Substitutions in a minibinder against a NIPSNAP domain-containing protein

The target is a NIPSNAP domain-containing protein from Bacillales.

Target sequence: MLYELRIYDVHSGKMKAIQDRFKDHVIPLFMNHGMKVLRFWEDADEANNRLYYLVEHADMQTRNLNYDRFRNDPEWIEVKRISELEGPIVYKQESVFLKNTDFFDNI

Starting binder sequence: SMSPDERENARLMMAQAERFLNKEAAGPPPPEAVGLYAHLRARIARNIQAMMERYDDFDAEERAAIERIRRGLQ

Co-folded model of the target and the binder:
């Protein structure tokens, strides 16, 4: 199992917009493309305006195939276009790829 | 059989579908979102068809949600 922690630096005033986009569109789209979202967090320091979410993948090759398919999905392209008519929501994205340790009962 | 994770994912998809169908019933889409609404409706229909193939794996509340969504798609 491969885990991807995705980190979004969100534009000022756009935290509700990004969370609504996930709730209404991106989570169902990810599931349809084989990408299981496990959890979301906001940064506990409110000044950071940062969203974190964890995605589960079978392996890196599967992640790359599934994410590429999602990125090219006409529904996602239209969601992104409409949600960003007044400007981009996210100004920086980072991914951290993780594997389970053996010493603790994980997900 | 359905894993706990598969069931949770299906419930999230049902909730999203019902929110969309309620919005669609409340009025026409904004002009800029006509294409998006068409994509959403098509995906929800595909998801419901997939759930129908596993219908007996769902509980009564989940089956009721599936039937509400199917009616909303008609």
């Amino acid at each position: 199992m491969l885990y991807e922690l995705r980190i979004y630096d969100v534009h000022s005033g756009k935290m509700k917009a990004i969370q609504d986009r996930f709730k209404d569109h991106v989570i169902p789209l990810f599931m349809n493309h084989g990408m299981k979202v496990l959890r979301f967090w906001e940064d506990a320091d409110e000044a950071n305006n940062r969203l974190y979410y964890l995605v589960e993948h079978a392996d890196m090759q599967t992640r790359n195939l599934n994410y590429d398919r999602f990125r090219n999905d006409p529904e996602w392209i239209e969601v992104k276009r409409i949600s960003e008519l007044e400007g981009p929501i996210v100004y920086k994205q980072e991914s951290v790829f993780l594997k389970n340790t053996d010493f603790f009962d994980n997900i | 059989s359905m894993s706990p994770d598969e069931r949770e994912n299906a419930r999230l998809m049902m909730a999203q579908a019902e929110r969309f169908l309620n919005k669609e019933a409340a009025g026409p889409p904004p002009p800029e979102a006509v294409g998006l609404y068409a994509h959403l409706r098509a995906r929800i229909a595909r998801n419901i068809q997939a759930m129908m193939e596993r219908y007996d794996d769902f509980d009564a509340e989940e089956r009721a949600a599936i039937e509400r969504i199917r009616r909303g798609l008609q």

The structures and binding effects described here, however plausible, are computed and have not been measured.

It would seem that L36W leaves predicted affinity far lower than that of the starting design, the first parent. Leu36, on binder helix 2, rests against the nonpolar Val79 and Ile82 of a target helix. With tryptophan there, no reliable bound structure emerges, suggesting that the indole is too bulky for this site. The parent is kept.

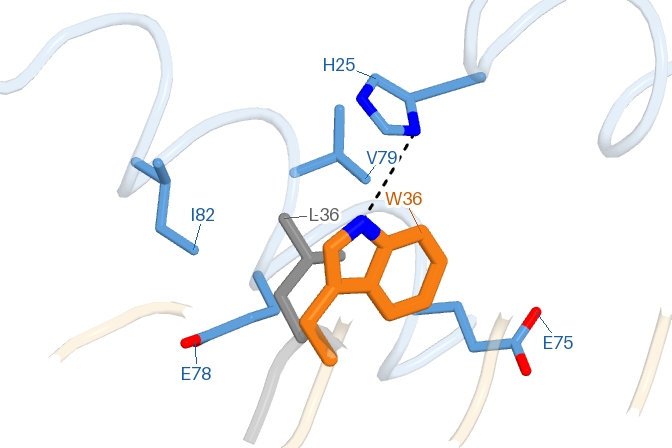
L36W near target Val79 and Ile82, with the old side chain in gray, the new one in orange and target residues in blue. Only one of the repeated predictions is pictured each time, with dashes for its possible hydrogen bonds; the discussion ignores those that don't recur across predictions.

The predicted affinity conferred by M13H/H39Y roughly equals that of the parent. On binder helix 1, position 13 trades target Met31 for Pro28, while on helix 2, Tyr39 keeps target Glu75 but leaves Pro74. Binder Lys23 gains a salt bridge to target Asp24, and binder Glu32 and Asn47 lose hydrogen bonds. Gains and losses may cancel, and neither substitution is retained.

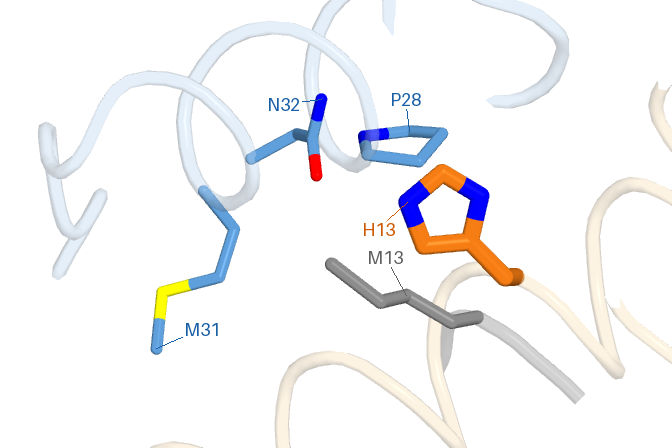
M13H beside target Pro28, Met31 and Asn32.

R43T is flagged as lowering predicted affinity. Arg43, on binder helix 2, lies against target Asn32 and Glu75 and forms a salt bridge with the latter. The short, neutral threonine makes no lasting contact, and a new hydrogen bond from binder His39 to target Glu75 apparently cannot replace the charge pair. Arg43 stays.

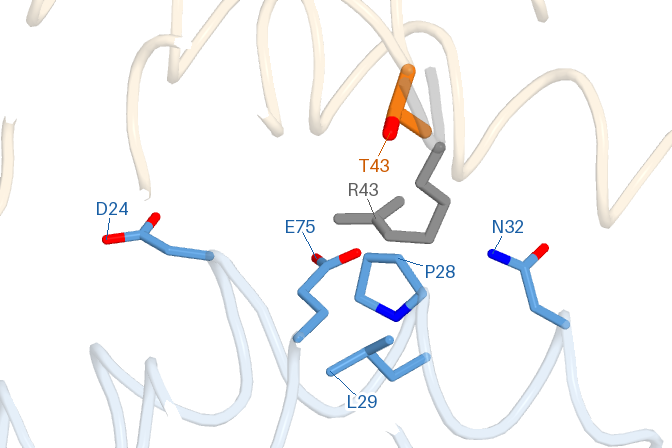
R43T with target Pro28, Asn32 and Glu75.

Mutant M13T/L36F is predicted to be affinity-lowering. Binder Thr13 gives up methionine's contact with target Met31. Binder Phe36 reaches target Glu75 and Glu78 as well as Val79 and Ile82, but nearby binder His39 loses its packing. Either the shorter side chain at 13 or the ring at 36 could be responsible, and both are dropped.

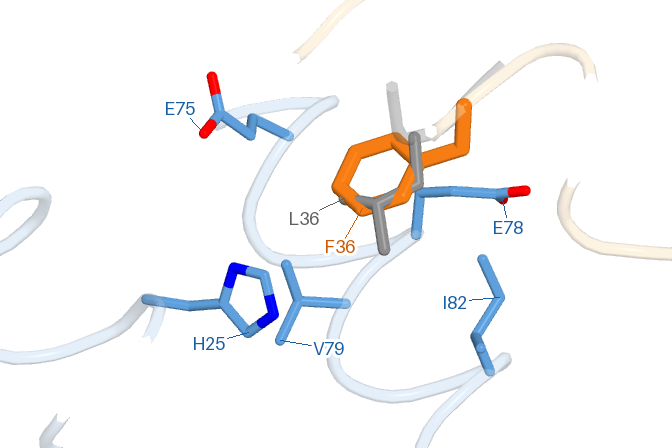
L36F among target Glu75, Glu78, Val79 and Ile82.

Following A33S/H39L, with the parent as reference, predicted affinity increases. Position 33 on binder helix 2 only grazes target Ile82, whether as alanine or serine. Binder Leu39 lies along target Glu75 and Glu78, where histidine met Pro74 and Glu75, and binder Glu32 loses its backbone hydrogen bond to target Arg81. Leucine may suit the aliphatic stems of the glutamates, although neither substitution is tested alone. This mutant becomes the parent.

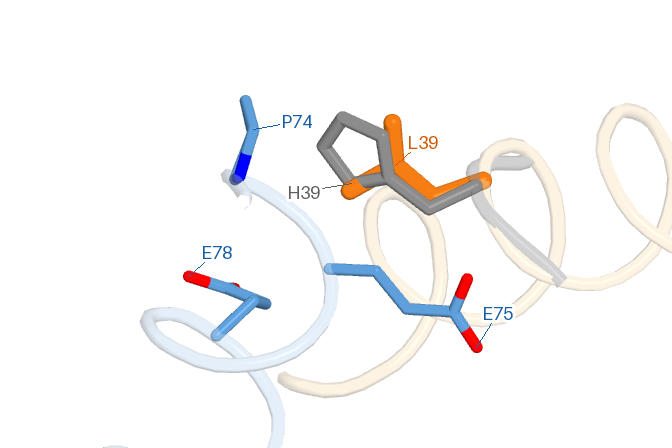
H39L beside target Pro74, Glu75 and Glu78.

R43L would seem to leave modelled affinity far below that of the new parent. Binder Arg43 both contacts target Glu75 and pairs with its charge, whereas the leucine mutant cannot be placed on the target with confidence. As with threonine, the loss of a long cationic side chain is the likely cause. The substitution is discarded.

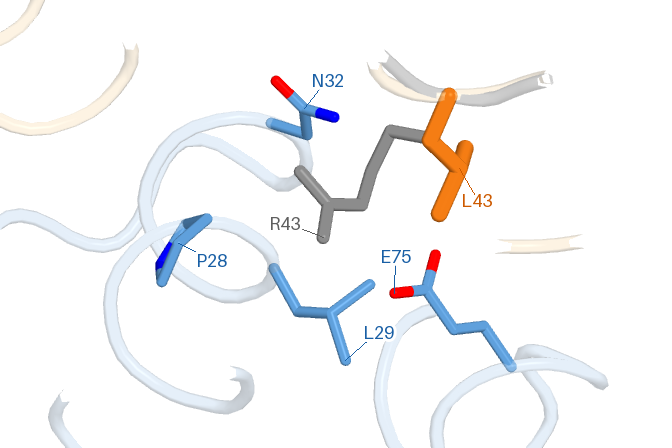
R43L, laid onto the parent's pose, with target Leu29, Asn32 and Glu75.

The computed affinity conferred by L36I trails that of the parent by a wide margin. Isoleucine touches the same target residues as leucine (Glu78, Val79 and Ile82), so the local contacts do not explain the drop. Its branching near the backbone may alter how the binder sits, since binder Arg19 loses its hydrogen bond to target Lys23 and its salt bridge to target Asp24. Leu36 is kept.

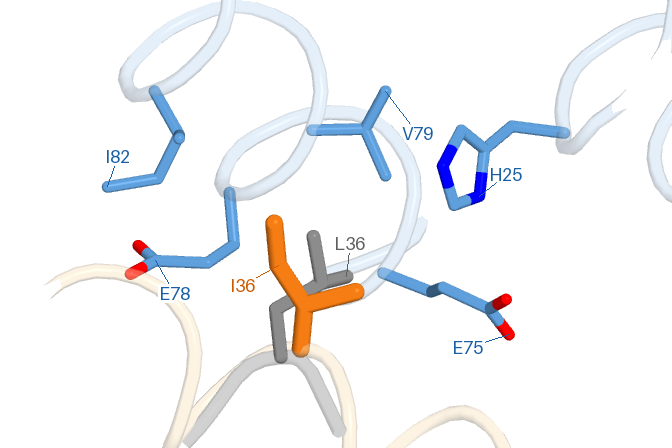
L36I against target Glu78, Val79 and Ile82.

L39W is flagged for a steep fall in predicted affinity. Binder Leu39 fits against target Glu75 and Glu78, but the tryptophan mutant has no well-defined binding mode. A large, rigid ring is probably hard to accommodate against this target helix, and the parent stands.

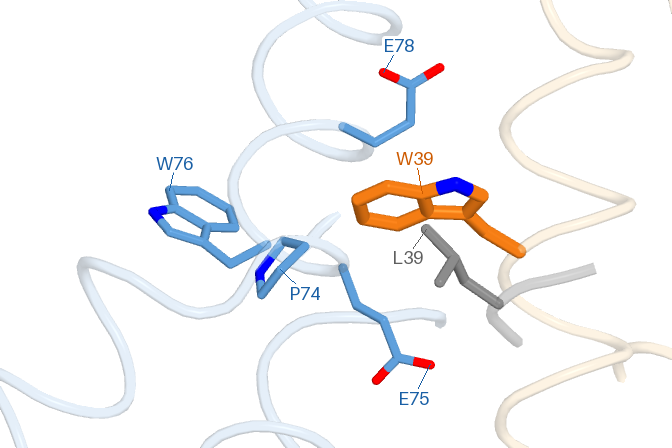
L39W with target Pro74, Glu75, Trp76 and Glu78.

Mutant Q16R/R43K is classed as strongly affinity-lowering in the predictions. In the parent, Gln16 on helix 1 hydrogen-bonds to the backbone of target Asp24 and leans on target Pro28, while binder Arg43 pairs with target Glu75. The double mutant yields no dependable complex, so its contacts are unknown and the loss cannot be apportioned. Neither change is carried forward.

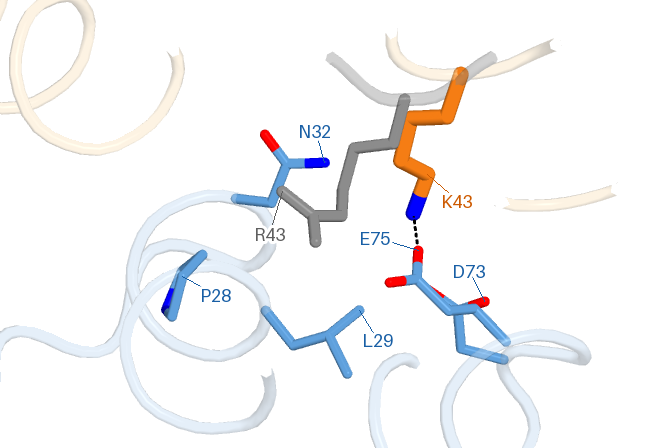
R43K near target Asn32, Asp73 and Glu75.

After L12N/N47Y, expected affinity decreases sharply relative to the parent. Asn12 on binder helix 1 still touches target Met31, and Tyr47 on helix 2 keeps the hydrogen bond to target Asn32 while adding packing. These contacts give no clear reason for the drop, though a polar amide may suit methionine less well than leucine does, and binder Arg19 loses its salt bridge. The pair is set aside.

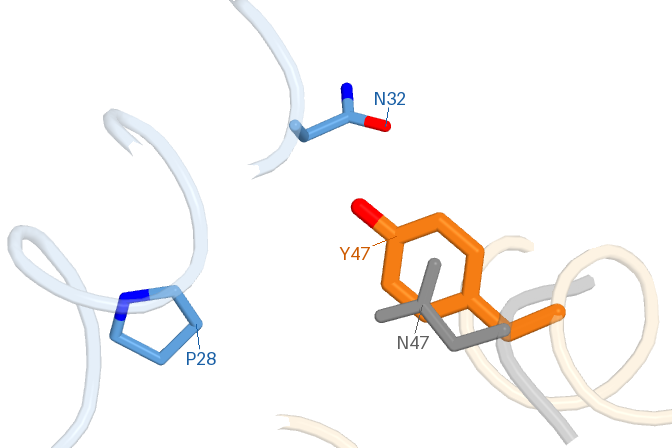
N47Y beside target Pro28 and Asn32.

It would seem that S33E leaves predicted affinity about where it was. The longer glutamate reaches target Ile82, which serine only brushes, but a charged side chain probably gains little from a nonpolar partner at the edge of the interface. The binder retains Ser33.

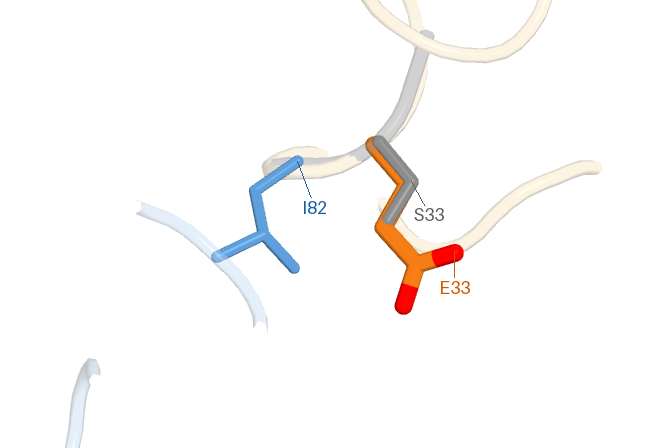
S33E next to target Ile82.

The modelled affinity conferred by E32R trails that of the parent. Glu32 on binder helix 2 contacts Leu85 in a target loop, whereas arginine forms a salt bridge with target Glu86, and the binder shifts. Binder Asp5 and Arg19 lose their salt bridges to target Lys36 and Asp24, and binder Lys23 approaches the like charge of target Lys23. The new pairing appears to cost more than it returns, and the parent is unchanged.

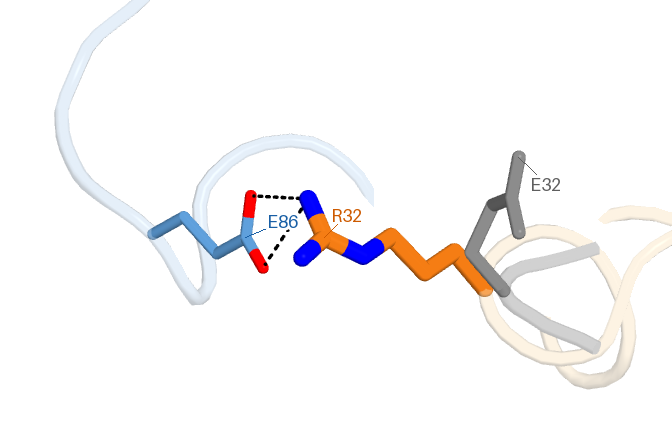
E32R and target Glu86, with the parent laid onto the mutant's pose.

L12Q registers as essentially flat in predicted affinity. Binder Leu12 sits against target Met31, while glutamine only skims target Ile27 and Met31. Close nonpolar packing from position 12 therefore seems dispensable, but the substitution offers no advantage and is not adopted.

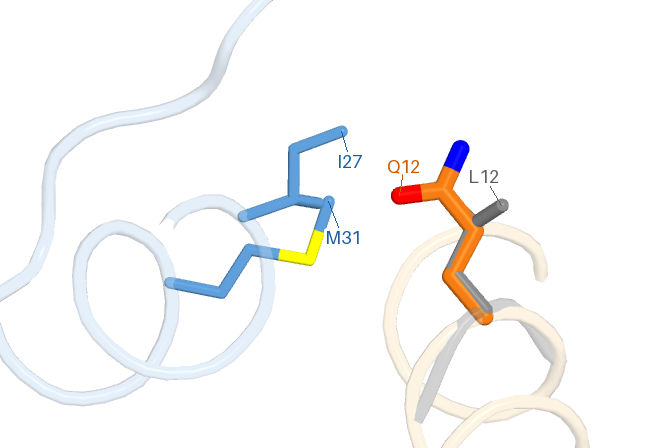
L12Q with target Ile27 and Met31.

Mutant L40I is predicted to be affinity-enhancing. Leu40 on binder helix 2 touches target His25 and Glu75, and isoleucine keeps only Glu75. Binder Arg43 gains contact with target Asn32, while binder Arg19 loses its salt bridge. The contacts alone do not account for the gain, although a beta-branched side chain may fit this space better. The mutant becomes the parent.

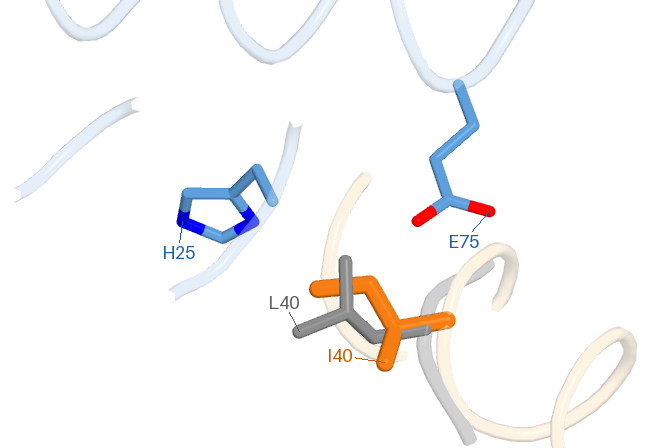
L40I near target His25 and Glu75.

Following R43K, with this parent as reference, computed affinity decreases greatly. Lysine preserves the salt bridge to target Glu75 but not the contact with target Asn32. Binder Asn47 also loses its hydrogen bond to that asparagine, and binder Leu39 leaves target Glu75. Positive charge alone thus appears insufficient, with arginine's reach and flat guanidinium group probably mattering too. Arg43 is retained.

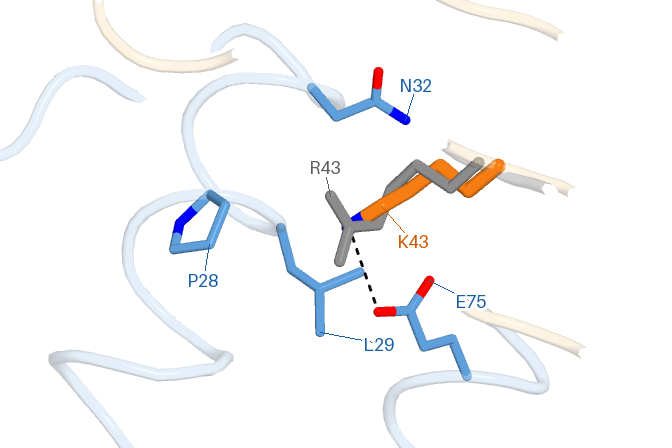
R43K with target Pro28, Leu29, Asn32 and Glu75.

I40V would seem to leave predicted affinity higher. Valine, one carbon smaller, maintains the contact with target Glu75. Binder Leu36 now reaches target His25 and binder Arg19 regains its salt bridge to target Asp24, although binder Arg43 leaves target Asn32. Less bulk at position 40 may let the surrounding side chains settle more favorably. This mutant is taken forward as the parent.

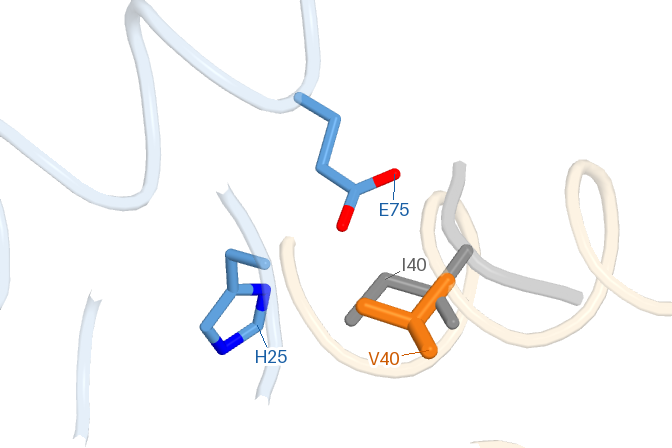
I40V beside target His25 and Glu75.

The expected affinity conferred by L36Y falls far short of the parent's. Tyrosine meets target His25, Glu78 and Val79 just as leucine does, but binder Leu39 loses target Glu78. The larger ring may wedge the helices apart at its neighbor's expense. Leucine remains in place.

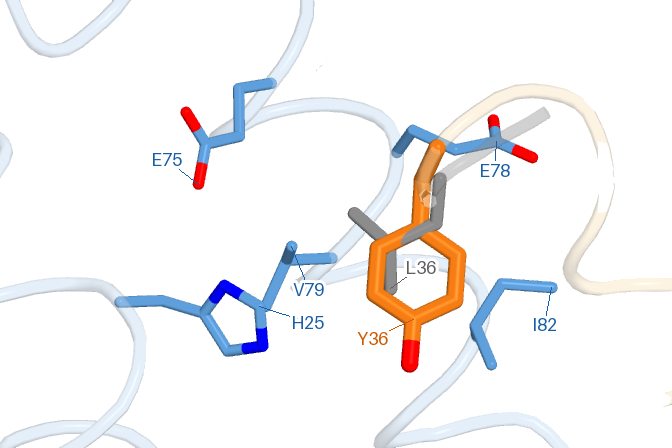
L36Y among target His25, Glu78 and Val79.

L36T is flagged for a large decline in modelled affinity. Threonine makes only glancing contact with target His25, Glu78, Val79 and Ile82, and is presumably too short and polar to fill the space that leucine occupies. It is not retained.

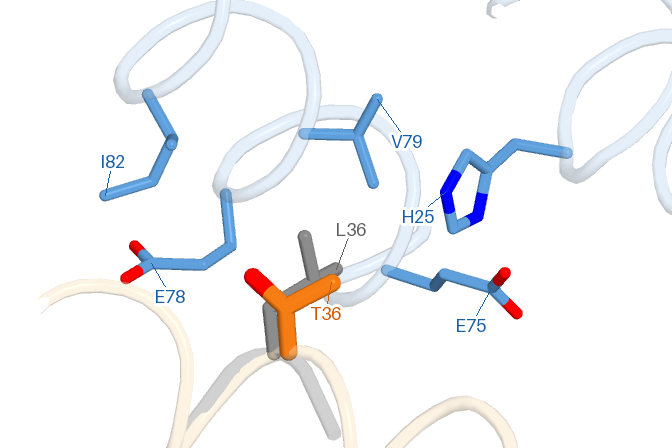
L36T with target His25, Glu78, Val79 and Ile82.

Mutant L12Q/L36Y is predicted to be strongly affinity-lowering. Binder Gln12 keeps the contact with target Met31, and binder Tyr36 adds target Ile82 to leucine's partners, but binder Leu39 again loses target Glu78. Because L12Q alone is neutral in an earlier parent and L36Y alone is very damaging, the tyrosine is the probable cause. The parent is kept.

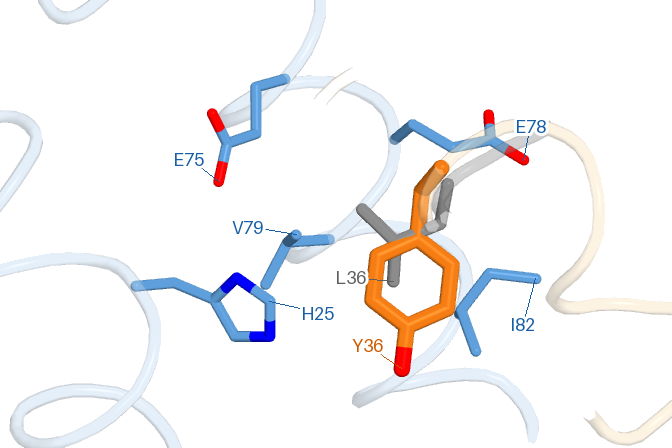
L36Y near target His25, Glu78, Val79 and Ile82.

The best design of the series carries A33S/H39L/L40V relative to the start. It has a confidently modelled interface and is predicted to bind far better than the starting design.

Final binder sequence: SMSPDERENARLMMAQAERFLNKEAAGPPPPESVGLYALVRARIARNIQAMMERYDDFDAEERAAIERIRRGLQ

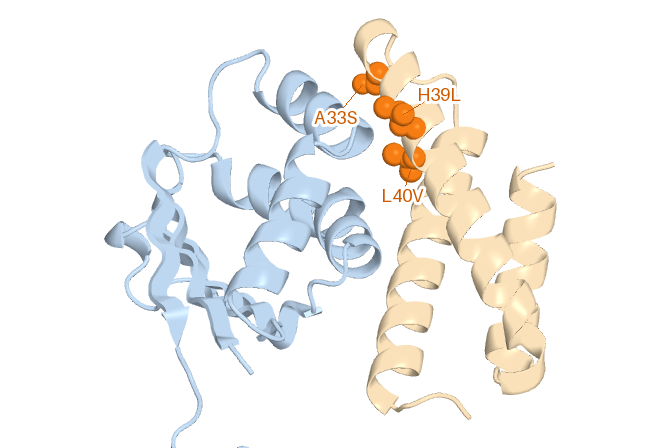
The final complex, with the target in pale blue, the binder in pale orange and the side chains changed by A33S/H39L/L40V as orange spheres.

Against this target, the predictions favor a binder whose helix 2 presents modestly sized aliphatic side chains followed by an arginine. Position 36 prefers leucine against target His25, Glu78 and Val79, with aromatic and beta-branched replacements all faring worse. Leucine at 39, introduced together with Ser33, covers target Pro74, Glu75 and Glu78. At 40, valine ranks above isoleucine and isoleucine above leucine. Position 43 calls for arginine, which pairs with target Glu75 and in the final model also hydrogen-bonds to the backbone of target Asp24. Even lysine is a poor replacement.

The rest of the favored interface is less thoroughly tested. Binder Asn9, Leu12 and Met13 surround target Met31, binder Gln16 and Arg19 engage target Asp24 and Lys23, binder Asp5 pairs with target Lys36, and binder Asn47 hydrogen-bonds to target Asn32. Binder position 12 tolerates glutamine, and 33 tolerates glutamate. The predictions argue against replacing binder Leu36 or Arg43, placing tryptophan at 39, or adding a peripheral charge pair, such as that from arginine at 32, at the expense of the salt bridges on helix 1.